# Nanobody substitutions against KhpA

The target is the RNA-binding protein KhpA from Actinomycetota.

Target sequence: MTDAADKVEGLVEFVARSLVDEPDSVTVTSFEEDDGTLVIEVSASGSEVGKLIGRGGRTINAIRSVVRAAAVKREQRILVDVVDPE

Starting nanobody binder, numbered sequentially along the chain: QVQLVESGGGLVQAGGSLRLSCAASGFTISDFNSYWYRQAPGKEREWVAAISSKGSRTRYADSVKGRFTISRDNAKNTVYLQMNSLKPEDTAVYYCNVRRRSDGYILQRYWGQGTQVTVSA

Predicted structure:
């Protein structure tokens, strides 16, 4: 895990915990895919997943935009995805 | 029918080795990143290891680094966990999990039913 990946995980975790009613249900992890893409995976209880996604995906896309702005790596694609906790 | 089936668990003495297998049926595992998790009695399920869909990237929890090796054979639709230098603390039910991106906002994922690993002193 690179230092940049640790910082982006923390940012996503902070934002996700602030958006839900049960912050302790939030888990954030990351993993590099074969092409070097870093995927930040966010899970929360099933009842709270909708709060992370938002109407028409507006909330998750906003999180993705902040992550892109916070990450300075030009060569590494960073994606943020929601994982169903079940 | 989509299914992940773990096998290879059992009882082993401390210092021993086991190799777990996770065989996929009803779908092509090479489209998925693959993961091993474990859950000891009374504890939360914890992540153990991960491997990318083509196998070029691996990652391990600190507690297993240097002892466990995740691998995959996409031609056999199977993921493996080689566990060496086993300790009693490794006693748990081990679960295979696979995930990939879908058209939605939520990753497509499947879980296996688990295989028991018991490490005696």
């Amino acid at each position: 895990m690179t230092d940049a990946a640790d910082k982006v995980e923390g940012l996503v975790e902070f934002v996700a915990r602030s958006l839900v009613d049960e912050p302790d249900s939030v888990t954030v992890t990351s993993f590099e895919e074969d092409d070097g893409t870093l995927v930040i995976e966010v899970s929360a209880s099933g009842s709270e997943v909708g709060k992370l996604i938002g109407r028409g995906g507006r909330t998750i896309n906003a999180i993705r935009s902040v992550v892109r702005a916070a990450a300075v790596k030009r060569e590494q694609r960073i994606l943020v995805d929601v994982v169903d906790p079940e | 029918q989509v299914q992940l089936v773990e096998s290879g668990g059992g009882l082993v003495q401390a210092g021993g080795s086991l190799r777990l297998s996770c065989a996929a049926s009803g779908f092509t595992i090479s489209d998925f990143n693959s993961y091993w998790y474990r859950q000891a009695p009374g504890k939360e399920r914890e992540w153990v290891a991960a491997i990318s869909s083509k196998g070029s990237r691996t990652r391990y929890a600190d507690s297993v680094k240097g002892r466990f090796t995740i691998s995959r054979d996409n031609a056999k639709n199977t993921v493996y966990l080689q566990m060496n230098s086993l300790k009693p603390e490794d006693t748990a039910v081990y679960y295979c999990n696979v995930r990939r991106r879908s058209d939605g906002y939520i990753l497509q994922r499947y879980w296996g039913q688990g295989t028991q690993v018991t490490v005696s002193a």

All structures and binding outcomes here are computed predictions, not measurements.

## The end of CDR3 and the CDR2 turn

Design 1. With R109Q, the binder is predicted to hold the target much more firmly. In CDR3, Arg109 lies against target Val83, Asp84 and Pro85 and hydrogen-bonds to the Asp84 backbone. Gln109 keeps that bond and the Val83 contact, while binder Leu107 gains a backbone hydrogen bond with Asp84. The shorter polar side chain may let the two backbones pair more closely. This design becomes the running best.

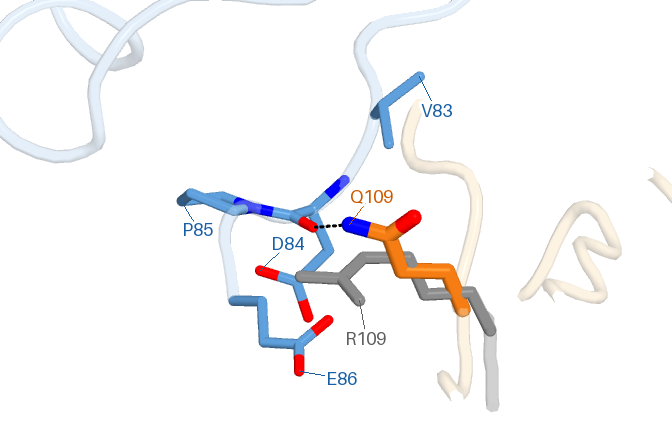
R109Q beside target Val83, Asp84 and Pro85, with the old side chain gray, the new one orange and target residues blue. Dashes in these pictures mark polar contacts in a single prediction; the text follows the consensus of the predictions, so the two can differ.

Design 2. Predicted affinity after S56F, R57S and Q109G stands below that of the running best. In CDR2, Phe56 cannot repeat serine's side-chain hydrogen bond to target Asp34. Ser57 reaches the backbone of target Glu32 but gives up arginine's salt bridge to it, and Gly109 has no lasting contact. Any of these losses could contribute.

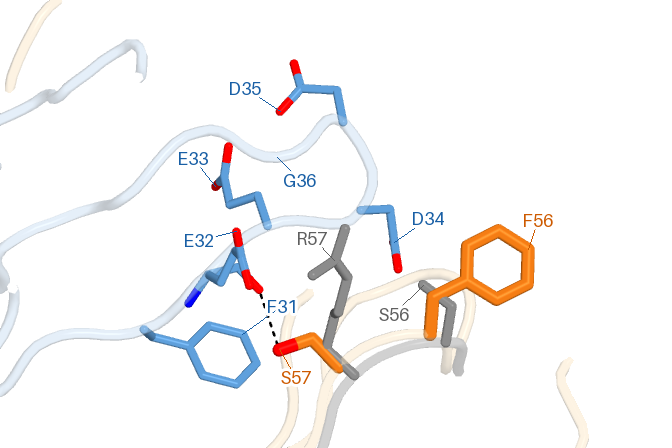
S56F and R57S near target Glu32, Glu33 and Asp34.

Design 3. Modelled binding with A50P, R101Y and G104A worsens sharply, and the binder shifts on the target. Pro50 in CDR2 still meets target Phe31, and Ala104 in CDR3 only brushes target Leu79. Tyr101 rests against target Leu79 and Asp81 but lacks Arg101's salt bridges to Glu33 and Asp81. Lost charge is a plausible cause, though the substitutions cannot be separated.

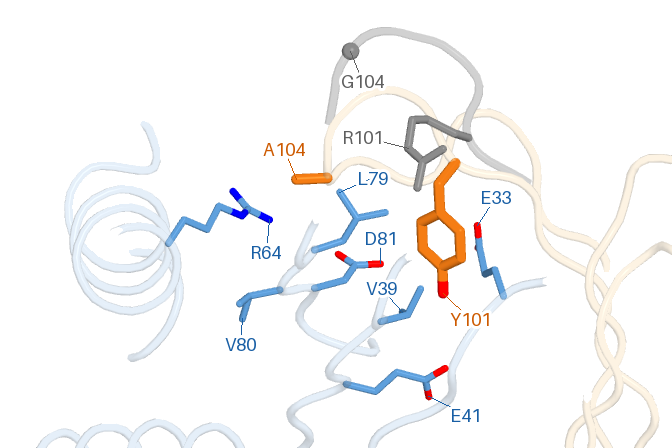
R101Y and G104A near target Glu33, Leu79 and Asp81, with the old binder laid onto the new pose.

Design 4. With G55R, the binder is expected to hold the target far less firmly. Both residues make only glancing contact with target Asp34, so arginine gains no salt bridge. Nearby, binder Ser53 loses its backbone hydrogen bond to Asp34. Glycine tolerates backbone angles that other residues resist, and the CDR2 turn may depend on that freedom.

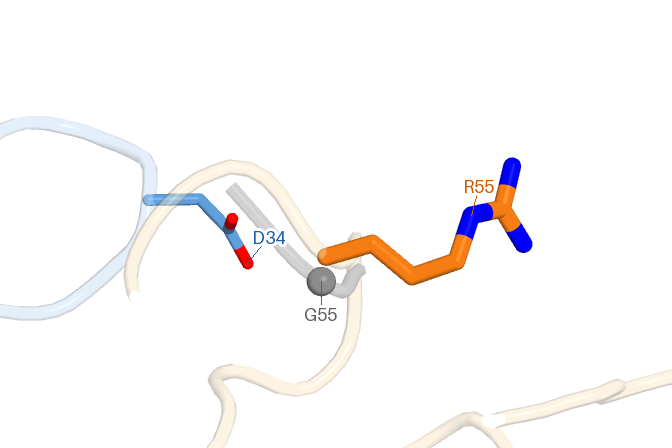
G55R beside target Asp34.

## CDR3 and the target's strand edge

Design 5. Computed affinity after R101N stands far below that of the running best, and no reliable bound arrangement emerges. Binder Arg101 bridges target Glu33 and Asp81, whereas asparagine is short and neutral. Together with the tyrosine variant, this suggests that the position needs reach and positive charge, even though target Arg64 is close by.

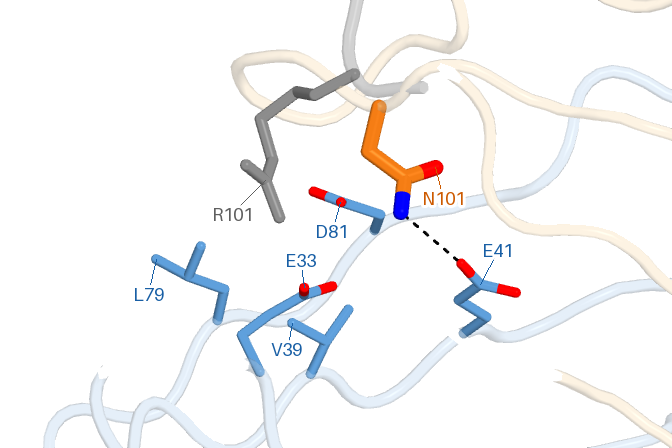
R101N near target Glu33 and Asp81.

Design 6. Predicted binding with Q109L worsens markedly. Binder Gln109 sits against target Val83 and hydrogen-bonds to the Asp84 backbone, while leucine merely skims both residues. Leucine is similar in size but has no polar tip, so the missing bond is a likely cause. Binder Arg101 also loses its salt bridge to target Glu33.

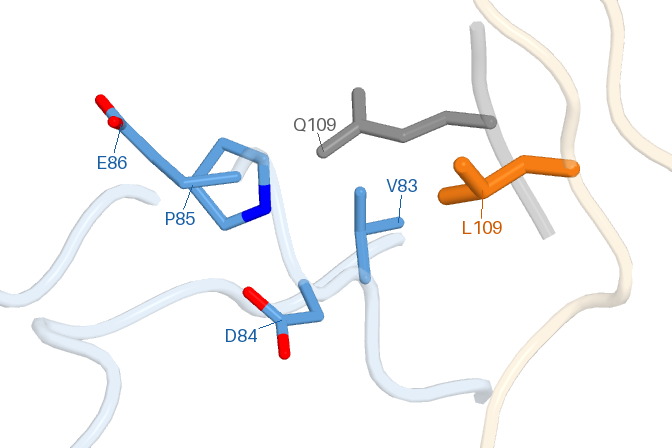
Q109L beside target Val83 and Asp84.

Design 7. With N33F, R57S and L107P, the binder is predicted to hold the target much less firmly, and its placement becomes uncertain. In the running best, CDR1's Asn33 touches target Phe31, Arg57 pairs with target Glu32, and Leu107 forms backbone hydrogen bonds with target Val82 and Asp84. Proline has no backbone NH to donate and could disrupt that pairing, but the other substitutions may matter too.

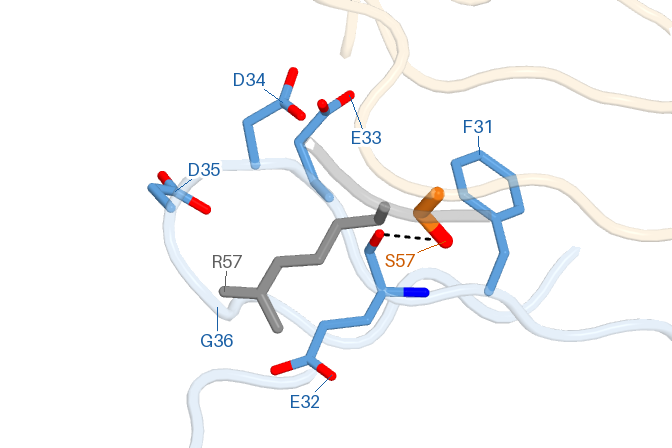
R57S near target Glu32 and Glu33.

Design 8. Modelled affinity after S34A, R57N and I106T stands below that of the running best. Binder position 34, in CDR1, makes no stable contact either way. Asn57 trades the salt bridge with target Glu32 for hydrogen bonds to the Glu32 and Glu33 backbone. Thr106 leaves isoleucine's partner, target Ile53, for Val82 and Asp84, and binder Tyr105 loses its backbone bond with Val82. The new polar contacts apparently do not compensate.

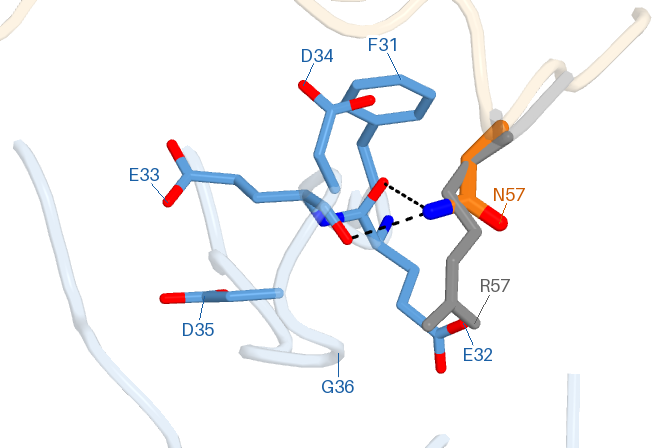
R57N near target Glu32 and Glu33.

Design 9. Computed binding with S56R, R99Y and L107R worsens greatly, leaving no dependable model of the complex. The substitutions remove Ser56's hydroxyl from target Asp34, Arg99's charge from target Glu41, and Leu107's nonpolar side chain from Glu41, Asp81 and Val83. Adding arginines near acidic residues does not appear to be enough, although no single substitution can be blamed.

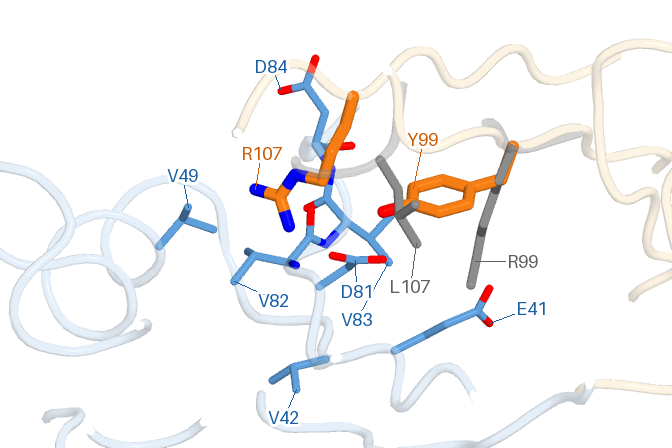
L107R and R99Y near target Glu41, Asp81 and Val83, with the variant laid onto the earlier design's pose.

Design 10. With G55S, L107P and Q109G, the binder is expected to hold the target far more weakly. Ser55, like glycine, hardly meets target Asp34. Pro107 retains contact with target Asp81 but loses the backbone pairing with Val82 and Asp84, and Gly109 lets go of Val83 and Asp84. Binder Arg101's salt bridges also disappear, suggesting that CDR3 loosens as a whole.

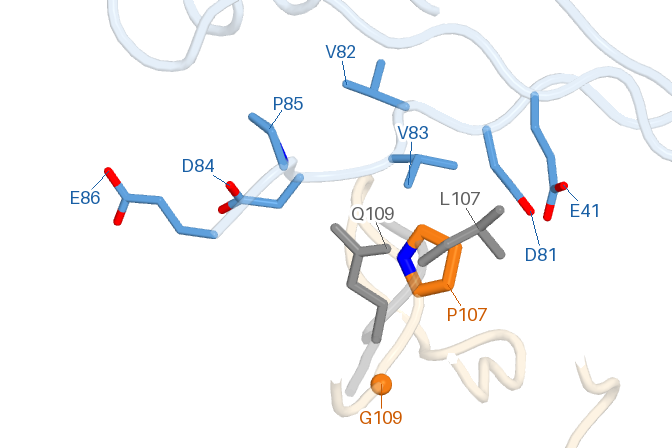
L107P and Q109G along target Asp81 to Asp84.

## Around target Asp34 and Glu41

Design 11. Predicted affinity after S52T stands below that of the running best. Thr52 in CDR2 reproduces serine's contacts with target Phe31, Glu33 and Asp34, including the hydrogen bond to Asp34. Binder Ser53, however, loses its backbone bond to that aspartate. The extra methyl group may nudge a closely fitted turn out of place.

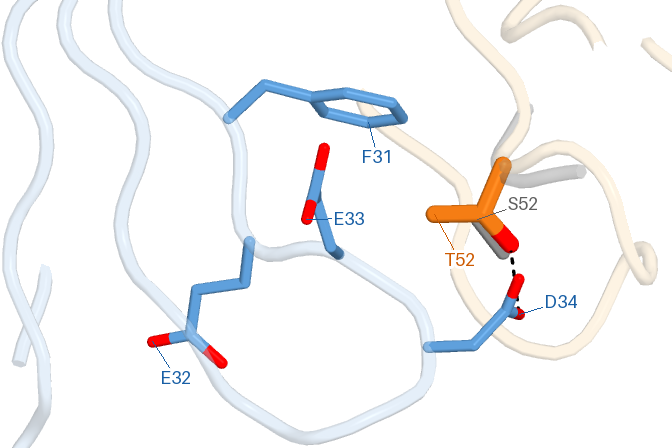
S52T beside target Phe31, Glu33 and Asp34.

Design 12. Modelled binding with S53W, R99G and Y105F worsens severely, and the binder finds no convincing position. Tryptophan replaces a small serine that hydrogen-bonds to target Asp34, and glycine removes the charge facing target Glu41. Phenylalanine preserves the ring that Tyr105 lays against target Ile53, Gly57, Ile60 and Arg64. It looks like the mildest change, but its own effect is unknown.

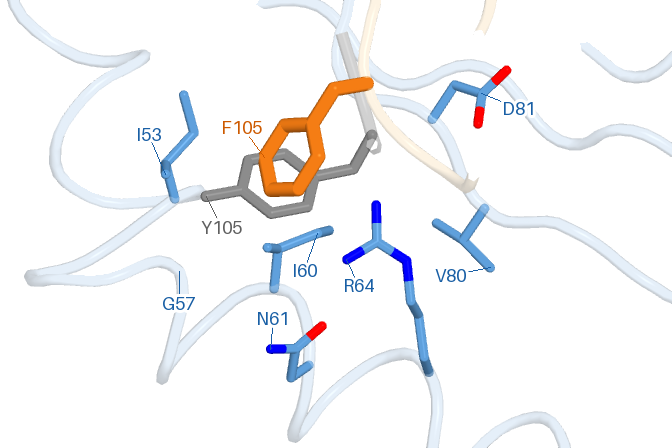
Y105F near target Ile53, Gly57, Ile60 and Arg64.

Design 13. With R99Q, the binder is predicted to hold the target much less firmly, again without a trustworthy bound structure. Arg99 in CDR3 forms a salt bridge with target Glu41 and leans against Val83. Glutamine can hydrogen-bond but is neutral, like the tyrosine and glycine tried here, which points to a need for positive charge.

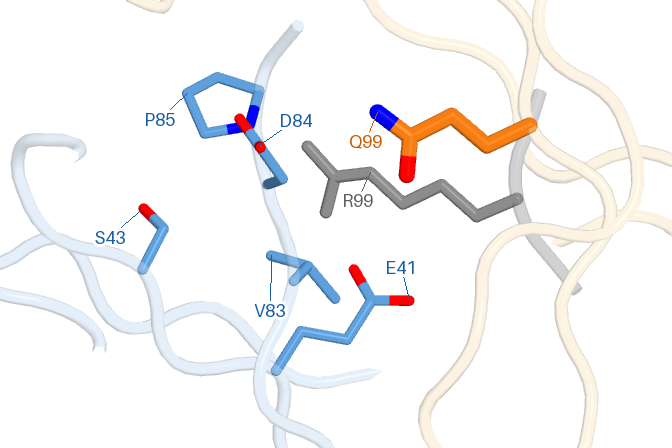
R99Q near target Glu41 and Val83.

Design 14. Computed affinity after Y35K stands far below that of the running best. Tyr35 in CDR1 hydrogen-bonds to target Glu41, whereas Lys35 forms a salt bridge with it and touches target Phe31. Meanwhile, binder Ser52 and Arg59 both lose contact with Phe31. The rigid ring may help organize this patch, so a new salt bridge need not be a net gain.

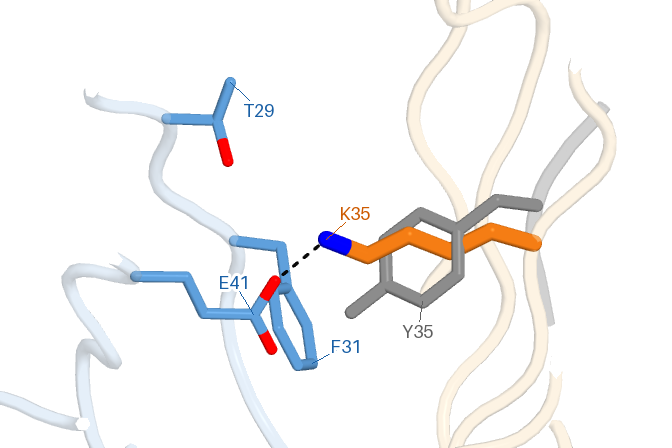
Y35K near target Phe31 and Glu41.

Design 15. Predicted binding with S52Y worsens sharply, and the bound arrangement cannot be assigned with confidence. Binder Ser52 nestles against target Phe31, Glu33 and Asp34. With threonine already unfavorable, the simplest inference is that an aromatic ring is much too large for this space.

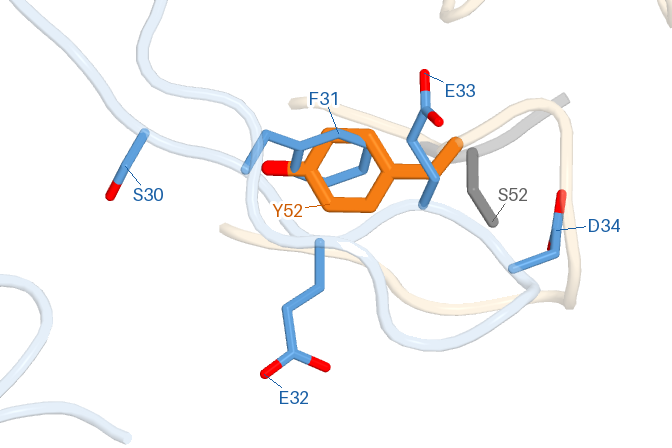
S52Y near target Phe31, Glu33 and Asp34, with the variant laid onto the earlier design's pose.

## Beside target Ile53, Val83 and Phe31

Design 16. With I106M, the binder is predicted to hold the target about as firmly. Ile106 in CDR3 touches target Ile53, while the more flexible methionine lies against target Val82 and Asp84. One set of contacts seems to stand in for the other. The running best keeps isoleucine and still carries only R109Q.

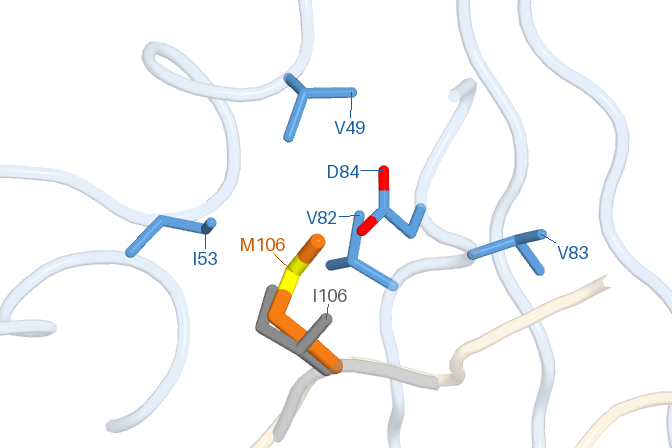
I106M near target Ile53, Val82 and Asp84.

Design 17. Modelled affinity after A50V, R99K and Q108K stands above that of the running best. Val50 offers target Phe31 a larger nonpolar surface than alanine does, and binder Tyr35 now meets that ring as Ser52 leaves it. Lys99 keeps the contact with target Val83 but not the salt bridge to Glu41, so positive charge here may matter more than that particular bond. Lys108, like glutamine, only grazes target Asp84. Closer packing and added charge near an acidic surface could both help, but no substitution is tested alone. All three are carried forward.

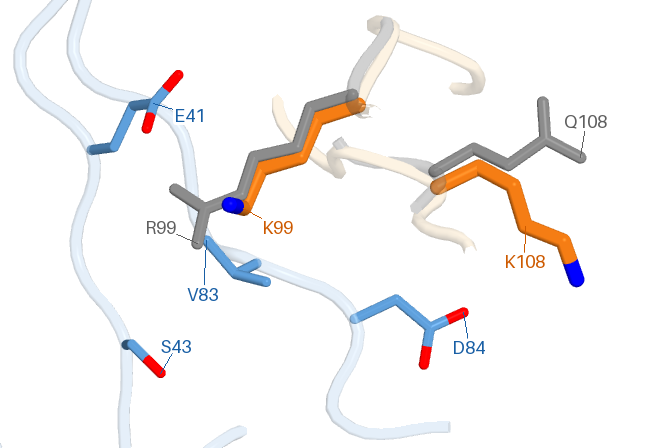
R99K and Q108K near target Glu41, Val83 and Asp84.

## What the target asks of a binder

Design 17 is the best overall. It carries A50V, R99K, Q108K and R109Q, has a confidently modelled interface, and is predicted to bind far better than the starting nanobody.

Its sequence: QVQLVESGGGLVQAGGSLRLSCAASGFTISDFNSYWYRQAPGKEREWVAVISSKGSRTRYADSVKGRFTISRDNAKNTVYLQMNSLKPEDTAVYYCNVKRRSDGYILKQYWGQGTQVTVSA

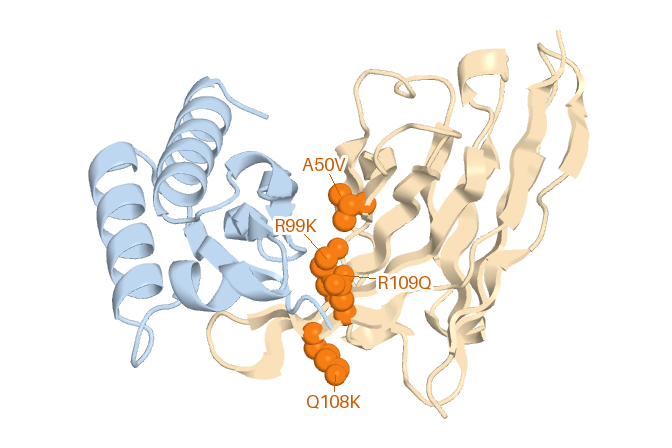
The final complex, with the target pale blue, the binder pale orange and side chains that differ from the start as orange spheres.

The predictions favor a CDR3 whose backbone pairs with target Val82 and Asp84 through binder Tyr105 and Leu107. Tyr105's ring covers target Ile53, Gly57 and Ile60, and position 106 accepts isoleucine or methionine. At 109, glutamine is preferred: it reaches the Asp84 backbone, as leucine does not, and is more compact than arginine.

They also favor positive charge at particular binder positions: arginine at 101, between target Glu33 and Asp81, and arginine or lysine at 99. Arg57 pairs with target Glu32, though its value is never tested alone.

Around target Asp34, the favored CDR2 turn has small residues, with serines at 52, 53 and 56 and glycine at 55. Beside target Phe31, position 50 takes alanine or valine, and Tyr35 supplies both a ring and a hydrogen bond to target Glu41.

The predictions argue against added bulk in that turn, neutral residues at 99 or 101, lysine at 35 and, on the evidence of combined substitutions, proline at 107. On this acidic surface, they favor positive charge only where it leaves the loops' fit intact.